The target was a DUF3846 domain-containing protein from Staphylococcus.

Target sequence: MRTFYMYSEKTQSLTTINAHETVDTLKLFYQIIGCNIVEMVYLDHGITIVVDEEGLLKNPIDINVIKEKKTNQTMQMTGNMIFIAIDEYGQTVGLNEKQMKYIEKELEIVTIPISLLT

Starting binder sequence: SEELKKIVREGLRLAREEKRRGRSEREYDRDERGRKYRWSPWSNIFGSEDNNELLKEAAEALSELADEILEERN

In silico complex, binder last:
């Protein structure tokens, strides 16, 4: 059983996804995100964020800003975001307890409605 | 502030245009069934080849707007 986190732009909260080891992970990501091409963005600590590779082109209603608290570095992404781990061989694995704590405690996620920009 | 919002709007327009322009040239990995995905280093919707000052300004303006939103909630 592999554990992933998902940030929902609709609820603006992290939720847990559990996937059996036999689950086709790309198909799962496509279903959760609502896309047919994903972008896998490397973070530190062996964590990767999965997002819609074409989300910017689909008239998003908001933008997610992700800040790492210790460095103040930020990222911007659109749509639902899935946090996974990648092992040393490039395979998708579940988040471990240290990685889950890092996401919960060291990342700050703010969703900004694009309507605020008009 | 209205200045930050203007910077972000222009950055979004440019980022969207660059994403659209590069669509046909991007290389994708494929799984066993031909489904596409792409690996990226640390990136964002304003991330480019480091050479666009407007995109950098938009990323910074968004970070400031996010901070303002968090402060208003406290």
């Amino acid at each position: 059983m592999r554990t992933f986190y998902m940030y929902s732009e609709k609820t603006q909260s992290l939720t847990t996804i559990n996937a059996h080891e036999t689950v086709d992970t790309l198909k799962l990501f496509y279903q959760i995100i609502g896309c047919n091409i994903v972008e896998m963005v490397y973070l530190d600590h062996g964590i990767t964020i999965v997002v819609d590779e074409e989300g910017l082109l689909k008239n998003p209603i908001d933008i997610n800003v992700i800040k790492e608290k210790k460095t103040n570095q930020t990222m911007q992404m659109t749509g639902n975001m899935i946090f996974i781990a990648i092992d040393e061989y490039g395979q998708t694995v579940g988040l471990n307890e240290k990685q889950m704590k890092y996401i919960e405690k060291e990342l700050e996620i703010v969703t900004i409605p694009i309507s605020l920009l008009t | 502030s209205e200045e930050l919002k203007k910077i972000v709007r222009e950055g979004l327009r440019l980022a969207r245009e660059e994403k659209r322009r590069g669509r046909s040239e991007r290389e994708y990995d494929r799984d066993e069934r031909g489904r596409k995905y792409r690996w990226s280093p640390w990136s964002n919707i304003f991330g480019s080849e480091d050479n666009n000052e407007l995109l950098k300004e938009a990323a910074e303006a968004l970070s400031e707007l996010a901070d303002e939103i968090l402060e208003e909630r406290n």

All structures and binding outcomes described here were estimated by computation, and none was measured.

## Round 1: I45V

In this binder, I45V was predicted to boost binding. Ile45, in a loop, had rested against target Leu56, Ile63, Gln76, Met77 and Thr78 and formed a backbone hydrogen bond with Gln76. The smaller valine only grazed Gln76. However, the backbones of binder Trp42 and Phe46 gained hydrogen bonds to target Tyr42 and Gln76, respectively, suggesting that the loop had settled more favorably as a whole. This variant became the parent, the design on which further replacements were made.

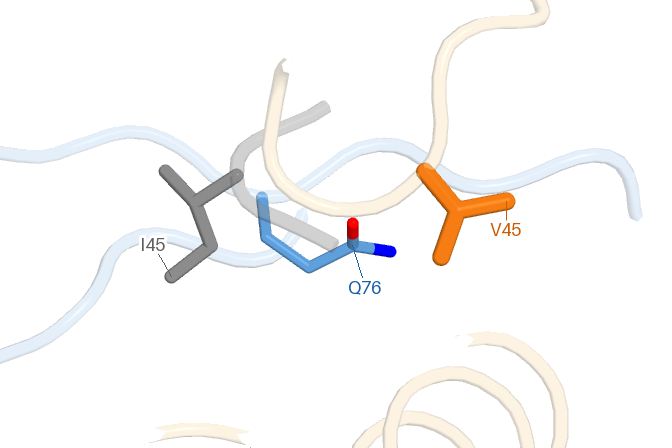
I45V near target Gln76, with the old binder laid onto the new pose; the old side chain is gray, the new one orange and target residues blue. Each close-up shows one of several predicted models, with close polar atoms joined by dashes; some don't hold up in repeat predictions, and the text doesn't count them.

## Round 2: A66D + R73Y

A66D + R73Y was predicted to weaken binding to the target greatly, and no reliable pose emerged. In the binder's second helix, Ala66 had sat against target Val65 and Val110, whereas Arg73 had only brushed target Gln12 and Thr111. A charge forced against the valines was the likelier cause, although this round could not separate the replacements.

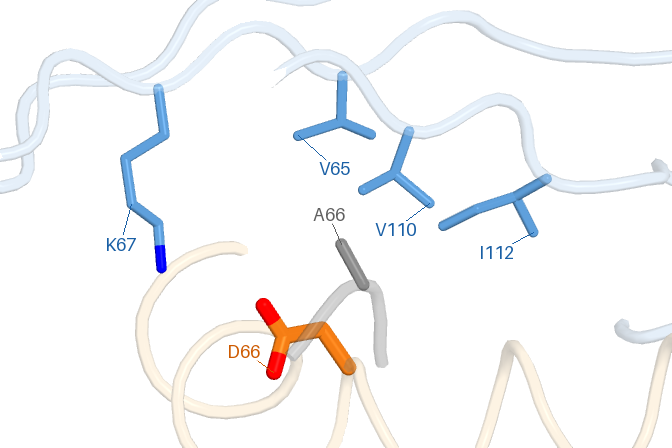
A66D laid onto the parent's pose, with target Val65, Lys67, Val110 and Ile112.

## Round 3: F46M + A66S

The F46M + A66S variant was predicted to associate less readily than the parent. Binder Met46 kept the loop's packing and hydrogen bond with target Gln76, and binder Ser66 still met target Val65 and Val110. The contacts therefore offered little explanation. Either a hydroxyl on a nonpolar surface or the exchange of a rigid ring for a flexible chain could have been costly.

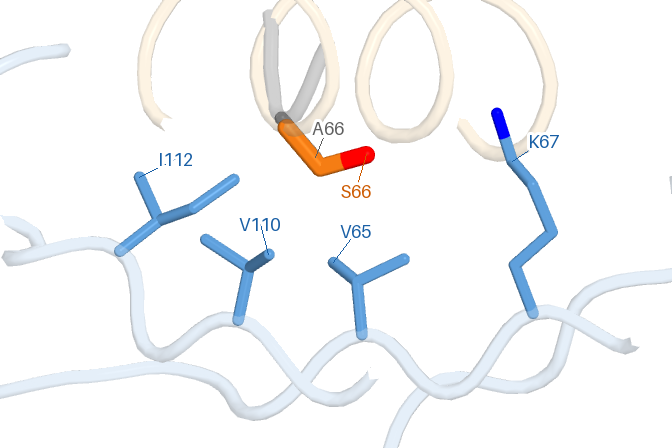
A66S with target Val65, Lys67, Val110 and Ile112.

## Round 4: A59Q

In this binder, A59Q reduced predicted binding. Ala59, in the second helix, had lain just within reach of target Thr74 and Gln76. Glutamine pressed against Gln76, but the hydrogen bond from the backbone of binder Phe46 to that residue disappeared. The longer side chain may have intruded on an existing interaction.

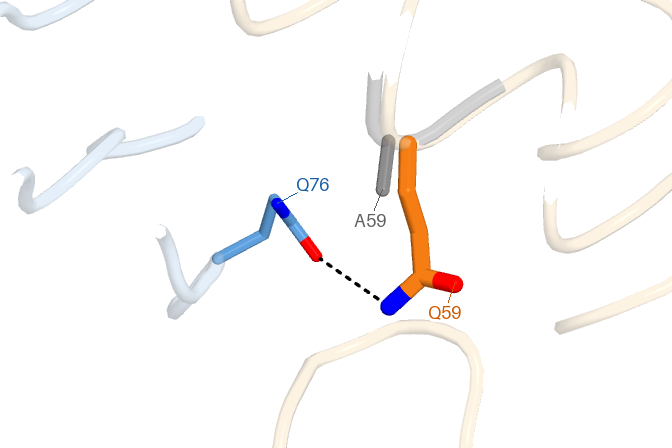
A59Q beside target Gln76.

## Round 5: S63V

S63V was expected to weaken binding to the target. Ser63, also in the second helix, had hydrogen-bonded to target Lys67. Valine, lacking a hydroxyl, touched target Thr74 instead, and the backbone bond between binder Trp42 and target Tyr42 was also lost. The added packing apparently did not repay these polar interactions.

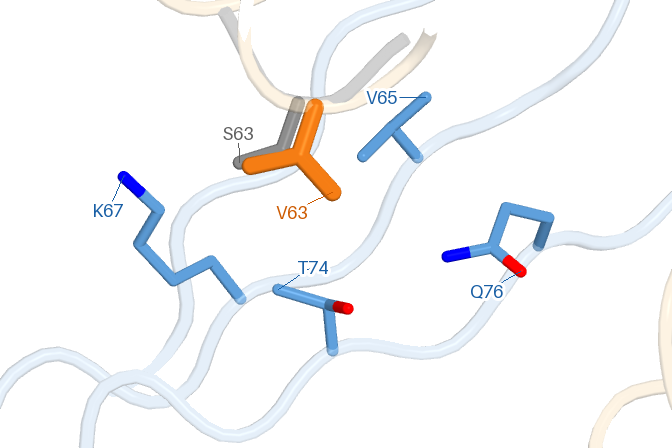
S63V with target Val65, Lys67, Thr74 and Gln76.

## Round 6: R33K + Y37I

The R33K + Y37I variant was predicted to associate more readily than the parent. At binder loop position 33, lysine preserved the salt bridge that arginine had made with target Asp24. In the binder's second strand, Tyr37 had contacted only target Val38 in the parent, whereas Ile37 reached target Leu26, Val38 and Met40. A branched hydrophobic residue suits both a strand and such a nonpolar patch, making Y37I the more plausible contributor, though it was not tested alone. Both replacements were carried forward in the new parent.

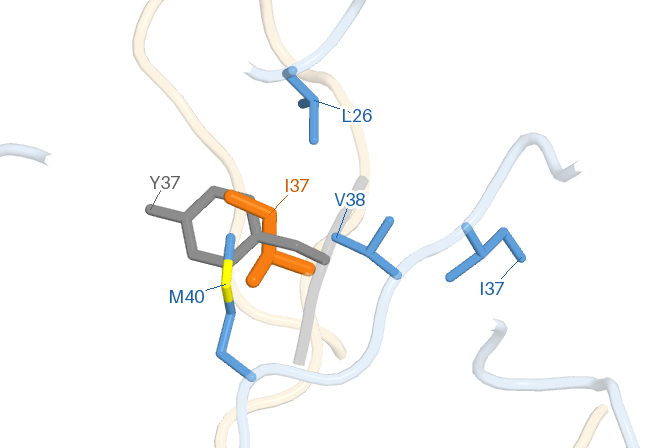
Y37I with target Leu26, Ile37, Val38 and Met40.

## Round 7: K19L + Y28M

In this binder, K19L + Y28M was predicted to reduce binding sharply. Lys19, in the first helix, had formed a salt bridge with target Glu53 and a hydrogen bond to its backbone; leucine retained only the contact with target Leu57. Binder Tyr28, in a loop, had lain against target Ile37 and Glu53 and hydrogen-bonded to the latter, whereas methionine found no stable partner. Both replacements withdrew polar groups from Glu53, leaving their separate shares unresolved.

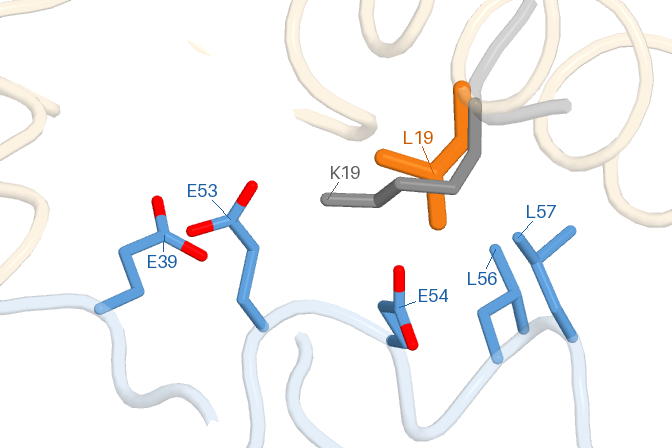
K19L with target Glu39, Glu53, Glu54, Leu56 and Leu57.

## Round 8: W42E

W42E weakened predicted binding to the target. From its binder loop, Trp42 had covered target Leu43, Ile66, Glu68, Gln73 and Met75, with a hydrogen bond to Gln73 and a backbone bond to target Tyr42. Glutamate made only glancing contact with target Val41 and Met75. A smaller, charged side chain was probably a poor substitute for the broad indole ring on this partly hydrophobic surface.

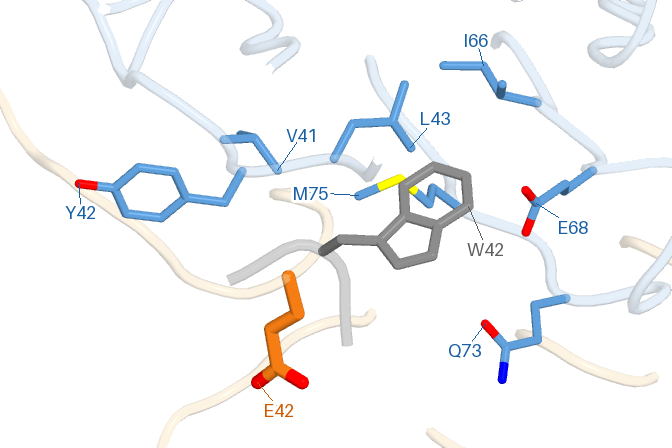
W42E with target Val41, Tyr42, Leu43, Ile66, Glu68, Gln73 and Met75.

## Round 9: S63V + N74Q

The S63V + N74Q variant was expected to associate less readily than the parent. Binder Val63 again exchanged the hydrogen bond to target Lys67 for contact with target Thr74. At the binder's C-terminus, neither Asn74 nor Gln74 engaged the target consistently. Together with round 5, this pointed to the missing serine hydroxyl.

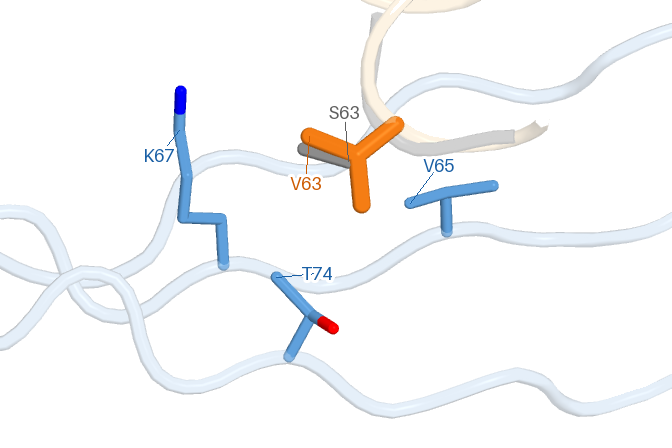
S63V with target Val65, Lys67 and Thr74.

## Round 10: R23E + W42E

In this binder, R23E + W42E was computed to reduce binding. Arg23, in the first helix, had formed a salt bridge with target Glu54 and leaned on target Leu57. Glutamate lost both interactions and placed a like charge near Glu54. Binder Glu42 again gave up the tryptophan's contacts. Because W42E had been unfavorable alone, any additional cost of the charge reversal remained uncertain.

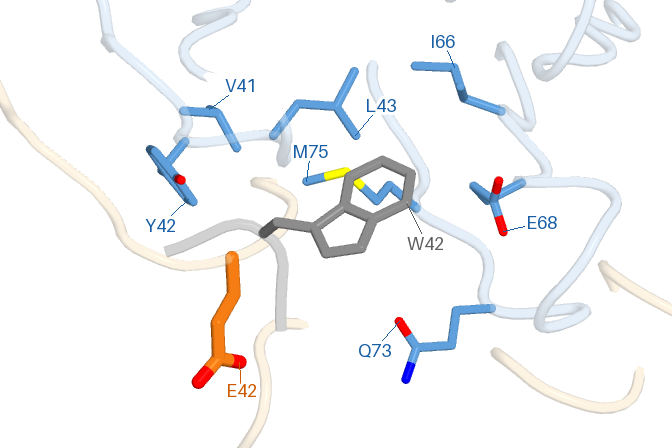
W42E among target Val41, Tyr42, Leu43, Ile66, Glu68, Gln73 and Met75.

## Round 11: Y28A + P41R

Y28A + P41R was predicted to weaken binding to the target substantially. Alanine at binder position 28 lost the tyrosine's contacts with target Ile37 and Glu53. In the second strand, Pro41 had rested on target Tyr42, whereas arginine scarcely met target Val41 and Tyr42. The salt bridge from binder Arg38 to target Glu39 also vanished. The loss of Tyr28 had now twice accompanied a large decline, which implicated it without isolating it.

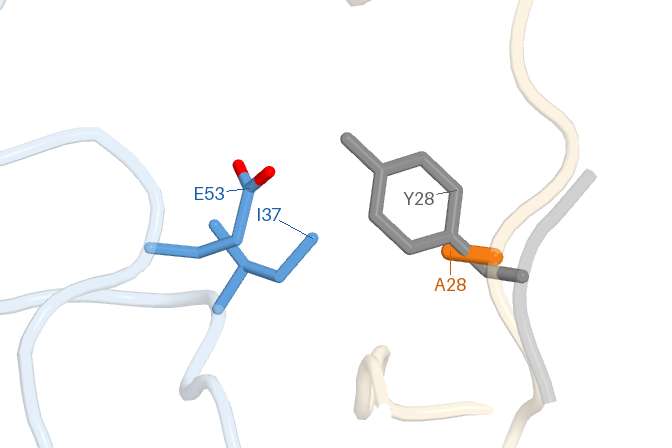
Y28A with target Ile37 and Glu53.

## Round 12: D29E

The D29E variant was predicted to associate less readily than the parent. Neither aspartate nor glutamate at this position in the binder's first strand made lasting contact with the target, and no other contact changed. The interface did not explain the result.

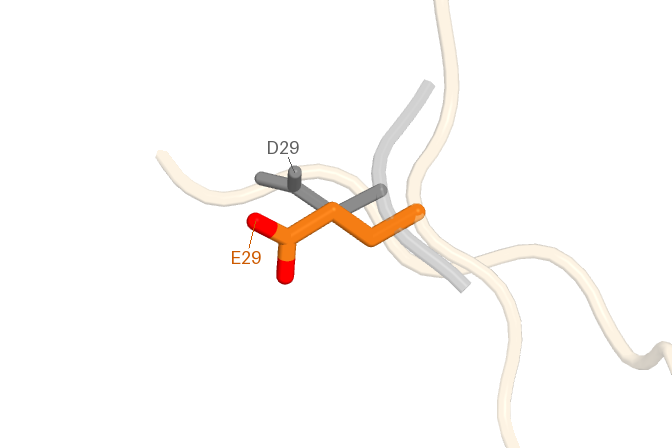
D29E, with no target residue close enough to be drawn.

## Round 13: R23Y + L62M

In this binder, R23Y + L62M markedly reduced predicted binding. Tyr23 lost the arginine's interactions with target Glu54 and Leu57. In the second helix, Met62 touched the same target residues as leucine had: Ile63, Val65, Gln76 and Ile112. Hydrogen bonds from binder Arg16 to target Leu56 and from binder Trp42 to target Tyr42 also disappeared. These scattered losses suggested a shift in fit that could not be assigned to either replacement.

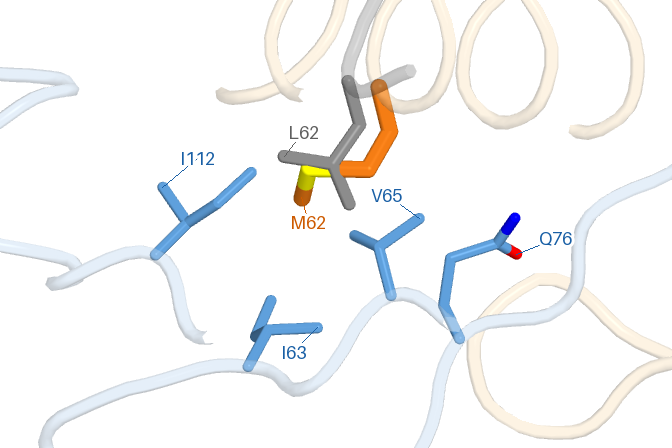
L62M with target Ile63, Val65, Gln76 and Ile112.

## Round 14: A59Q

A59Q, now made in the parent from round 6, was again predicted to weaken binding to the target. As before, glutamine contacted target Gln76 while binder Phe46 lost its hydrogen bond to that residue. The recurrence supported the inference that the small alanine left room for the binder's loop.

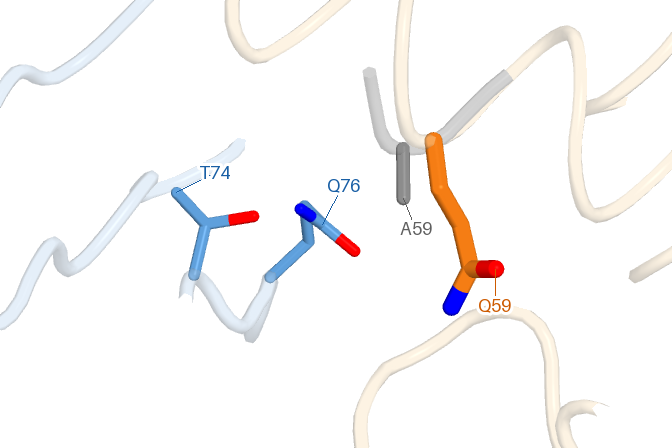
A59Q with target Thr74 and Gln76.

## Round 15: R23G + W42R

The R23G + W42R variant was computed to associate less readily than the parent. Binder Gly23 had no side chain with which to reach target Glu54 or Leu57. Binder Arg42 kept the hydrogen bonds to target Tyr42 and Gln73 and added salt bridges to target Asp44 and Glu68, but lost the tryptophan's packing. The new charge pairs apparently failed to offset the combined losses.

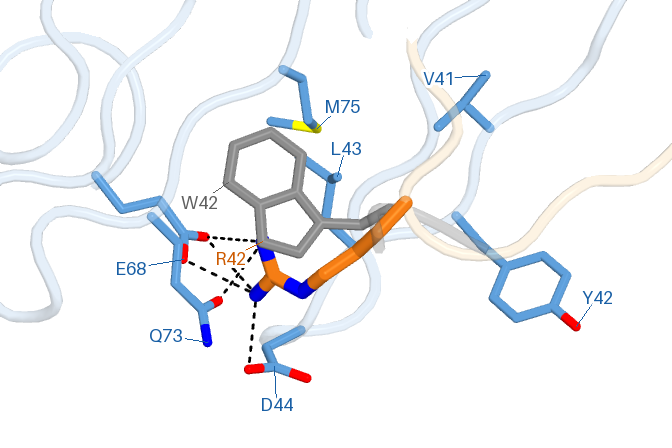
W42R with target Val41, Tyr42, Leu43, Asp44, Glu68, Gln73 and Met75.

## Round 16: K5M

In this binder, K5M was expected to reduce binding. Lys5, early in the first helix, had lain along target Leu116 and Leu117 and hydrogen-bonded to the backbone of Leu116. Methionine kept only the Leu117 contact. Lysine probably suited this site because it combined a nonpolar stem with a hydrogen-bonding tip.

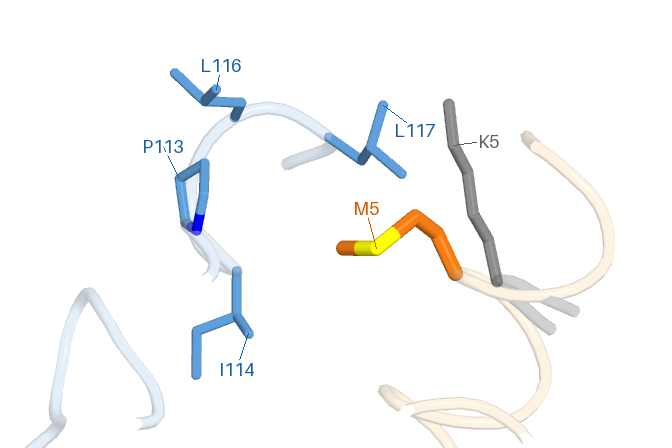
K5M with target Pro113, Ile114, Leu116 and Leu117.

## Round 17: K19D

K19D left predicted binding to the target essentially unchanged. Aspartate retained the contact with target Leu57 but lost the lysine's bonds to target Glu53. Binder Arg23 formed a new salt bridge with Glu53, perhaps compensating. Lys19 thus appeared dispensable, which shifted suspicion for the round 7 result toward Y28M. The parent was retained.

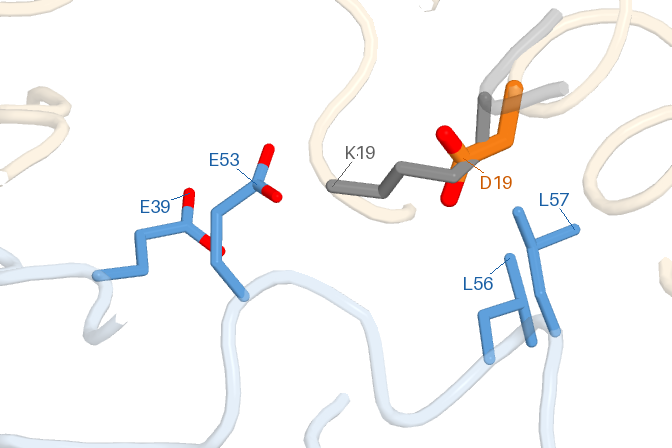
K19D with target Glu39, Glu53, Leu56 and Leu57.

## Round 18: A66D

The A66D variant was predicted to associate far less readily than the parent, and it could not be placed on the target with confidence. This reproduced the round 2 result without R73Y. Binder Ala66 had fitted against target Val65 and Val110, where a larger, charged group would probably have been crowded and stripped of water.

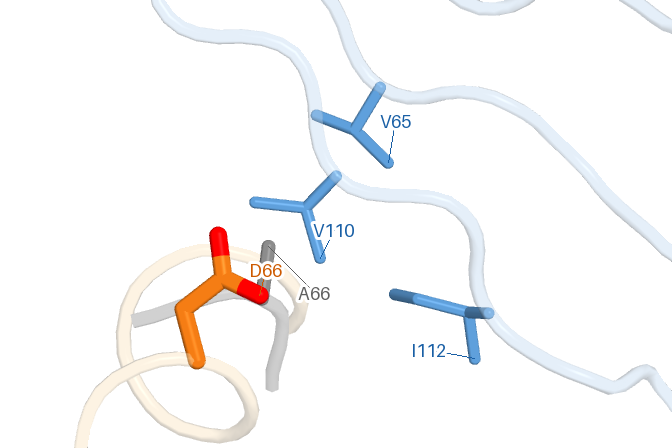
A66D laid onto the parent's pose, with target Val65, Val110 and Ile112.

## Round 19: I69L

In this binder, I69L was predicted to reduce binding. Leucine, in the second helix, preserved the isoleucine's contacts with target Val110 and Ile112 and additionally reached target Leu116. No lost contact accounted for the decline, although the different branching may have fitted less well.

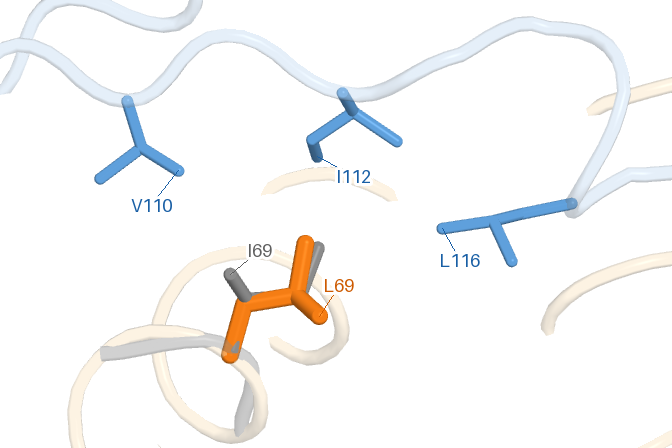
I69L with target Val110, Ile112 and Leu116.

## The final design and the target's preferences

The best design overall came from round 6 and carried R33K + Y37I + I45V. It had a confidently modelled interface and was predicted to bind far better than the starting binder.

Final binder sequence: SEELKKIVREGLRLAREEKRRGRSEREYDRDEKGRKIRWSPWSNVFGSEDNNELLKEAAEALSELADEILEERN

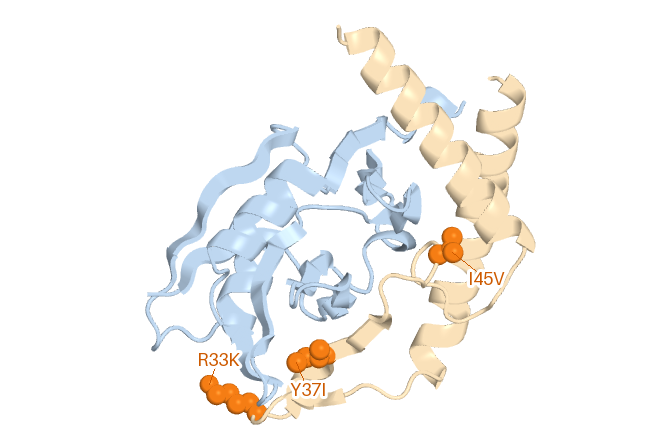
The whole final complex, with the target in pale blue, the binder in pale orange and the side chains that differ from the start as orange spheres.

The predictions favored a binder strand paired through its backbone with target Val38, Met40 and Tyr42. Along this strand, binder Ile37 met the nonpolar patch of target Leu26, Val38 and Met40, while binder Arg38 paired with target Glu39 and Glu53. In the following loop, the broad ring of Trp42 and a compact valine at position 45 were preferred.

On the binder's second helix, the predictions favored a small nonpolar residue at position 66, flanked by Leu62 and Ile69, against the target surface formed by Ile63, Val65, Val110 and Ile112. They also favored alanine at binder position 59 and a hydrogen-bonding serine at position 63, facing target Lys67. Elsewhere, binder Lys5 supplied a hydrogen bond to the backbone of target Leu116. Binder Tyr28 and Arg23 appeared worth keeping opposite target Glu53 and Glu54, although neither was replaced alone, whereas position 19 tolerated a charge reversal.

The predictions argued most strongly against aspartate at binder position 66. They also disfavored glutamate at position 42, added bulk beside target Gln76, and trading the hydrogen bonds at binder positions 5 and 63 for purely nonpolar contact.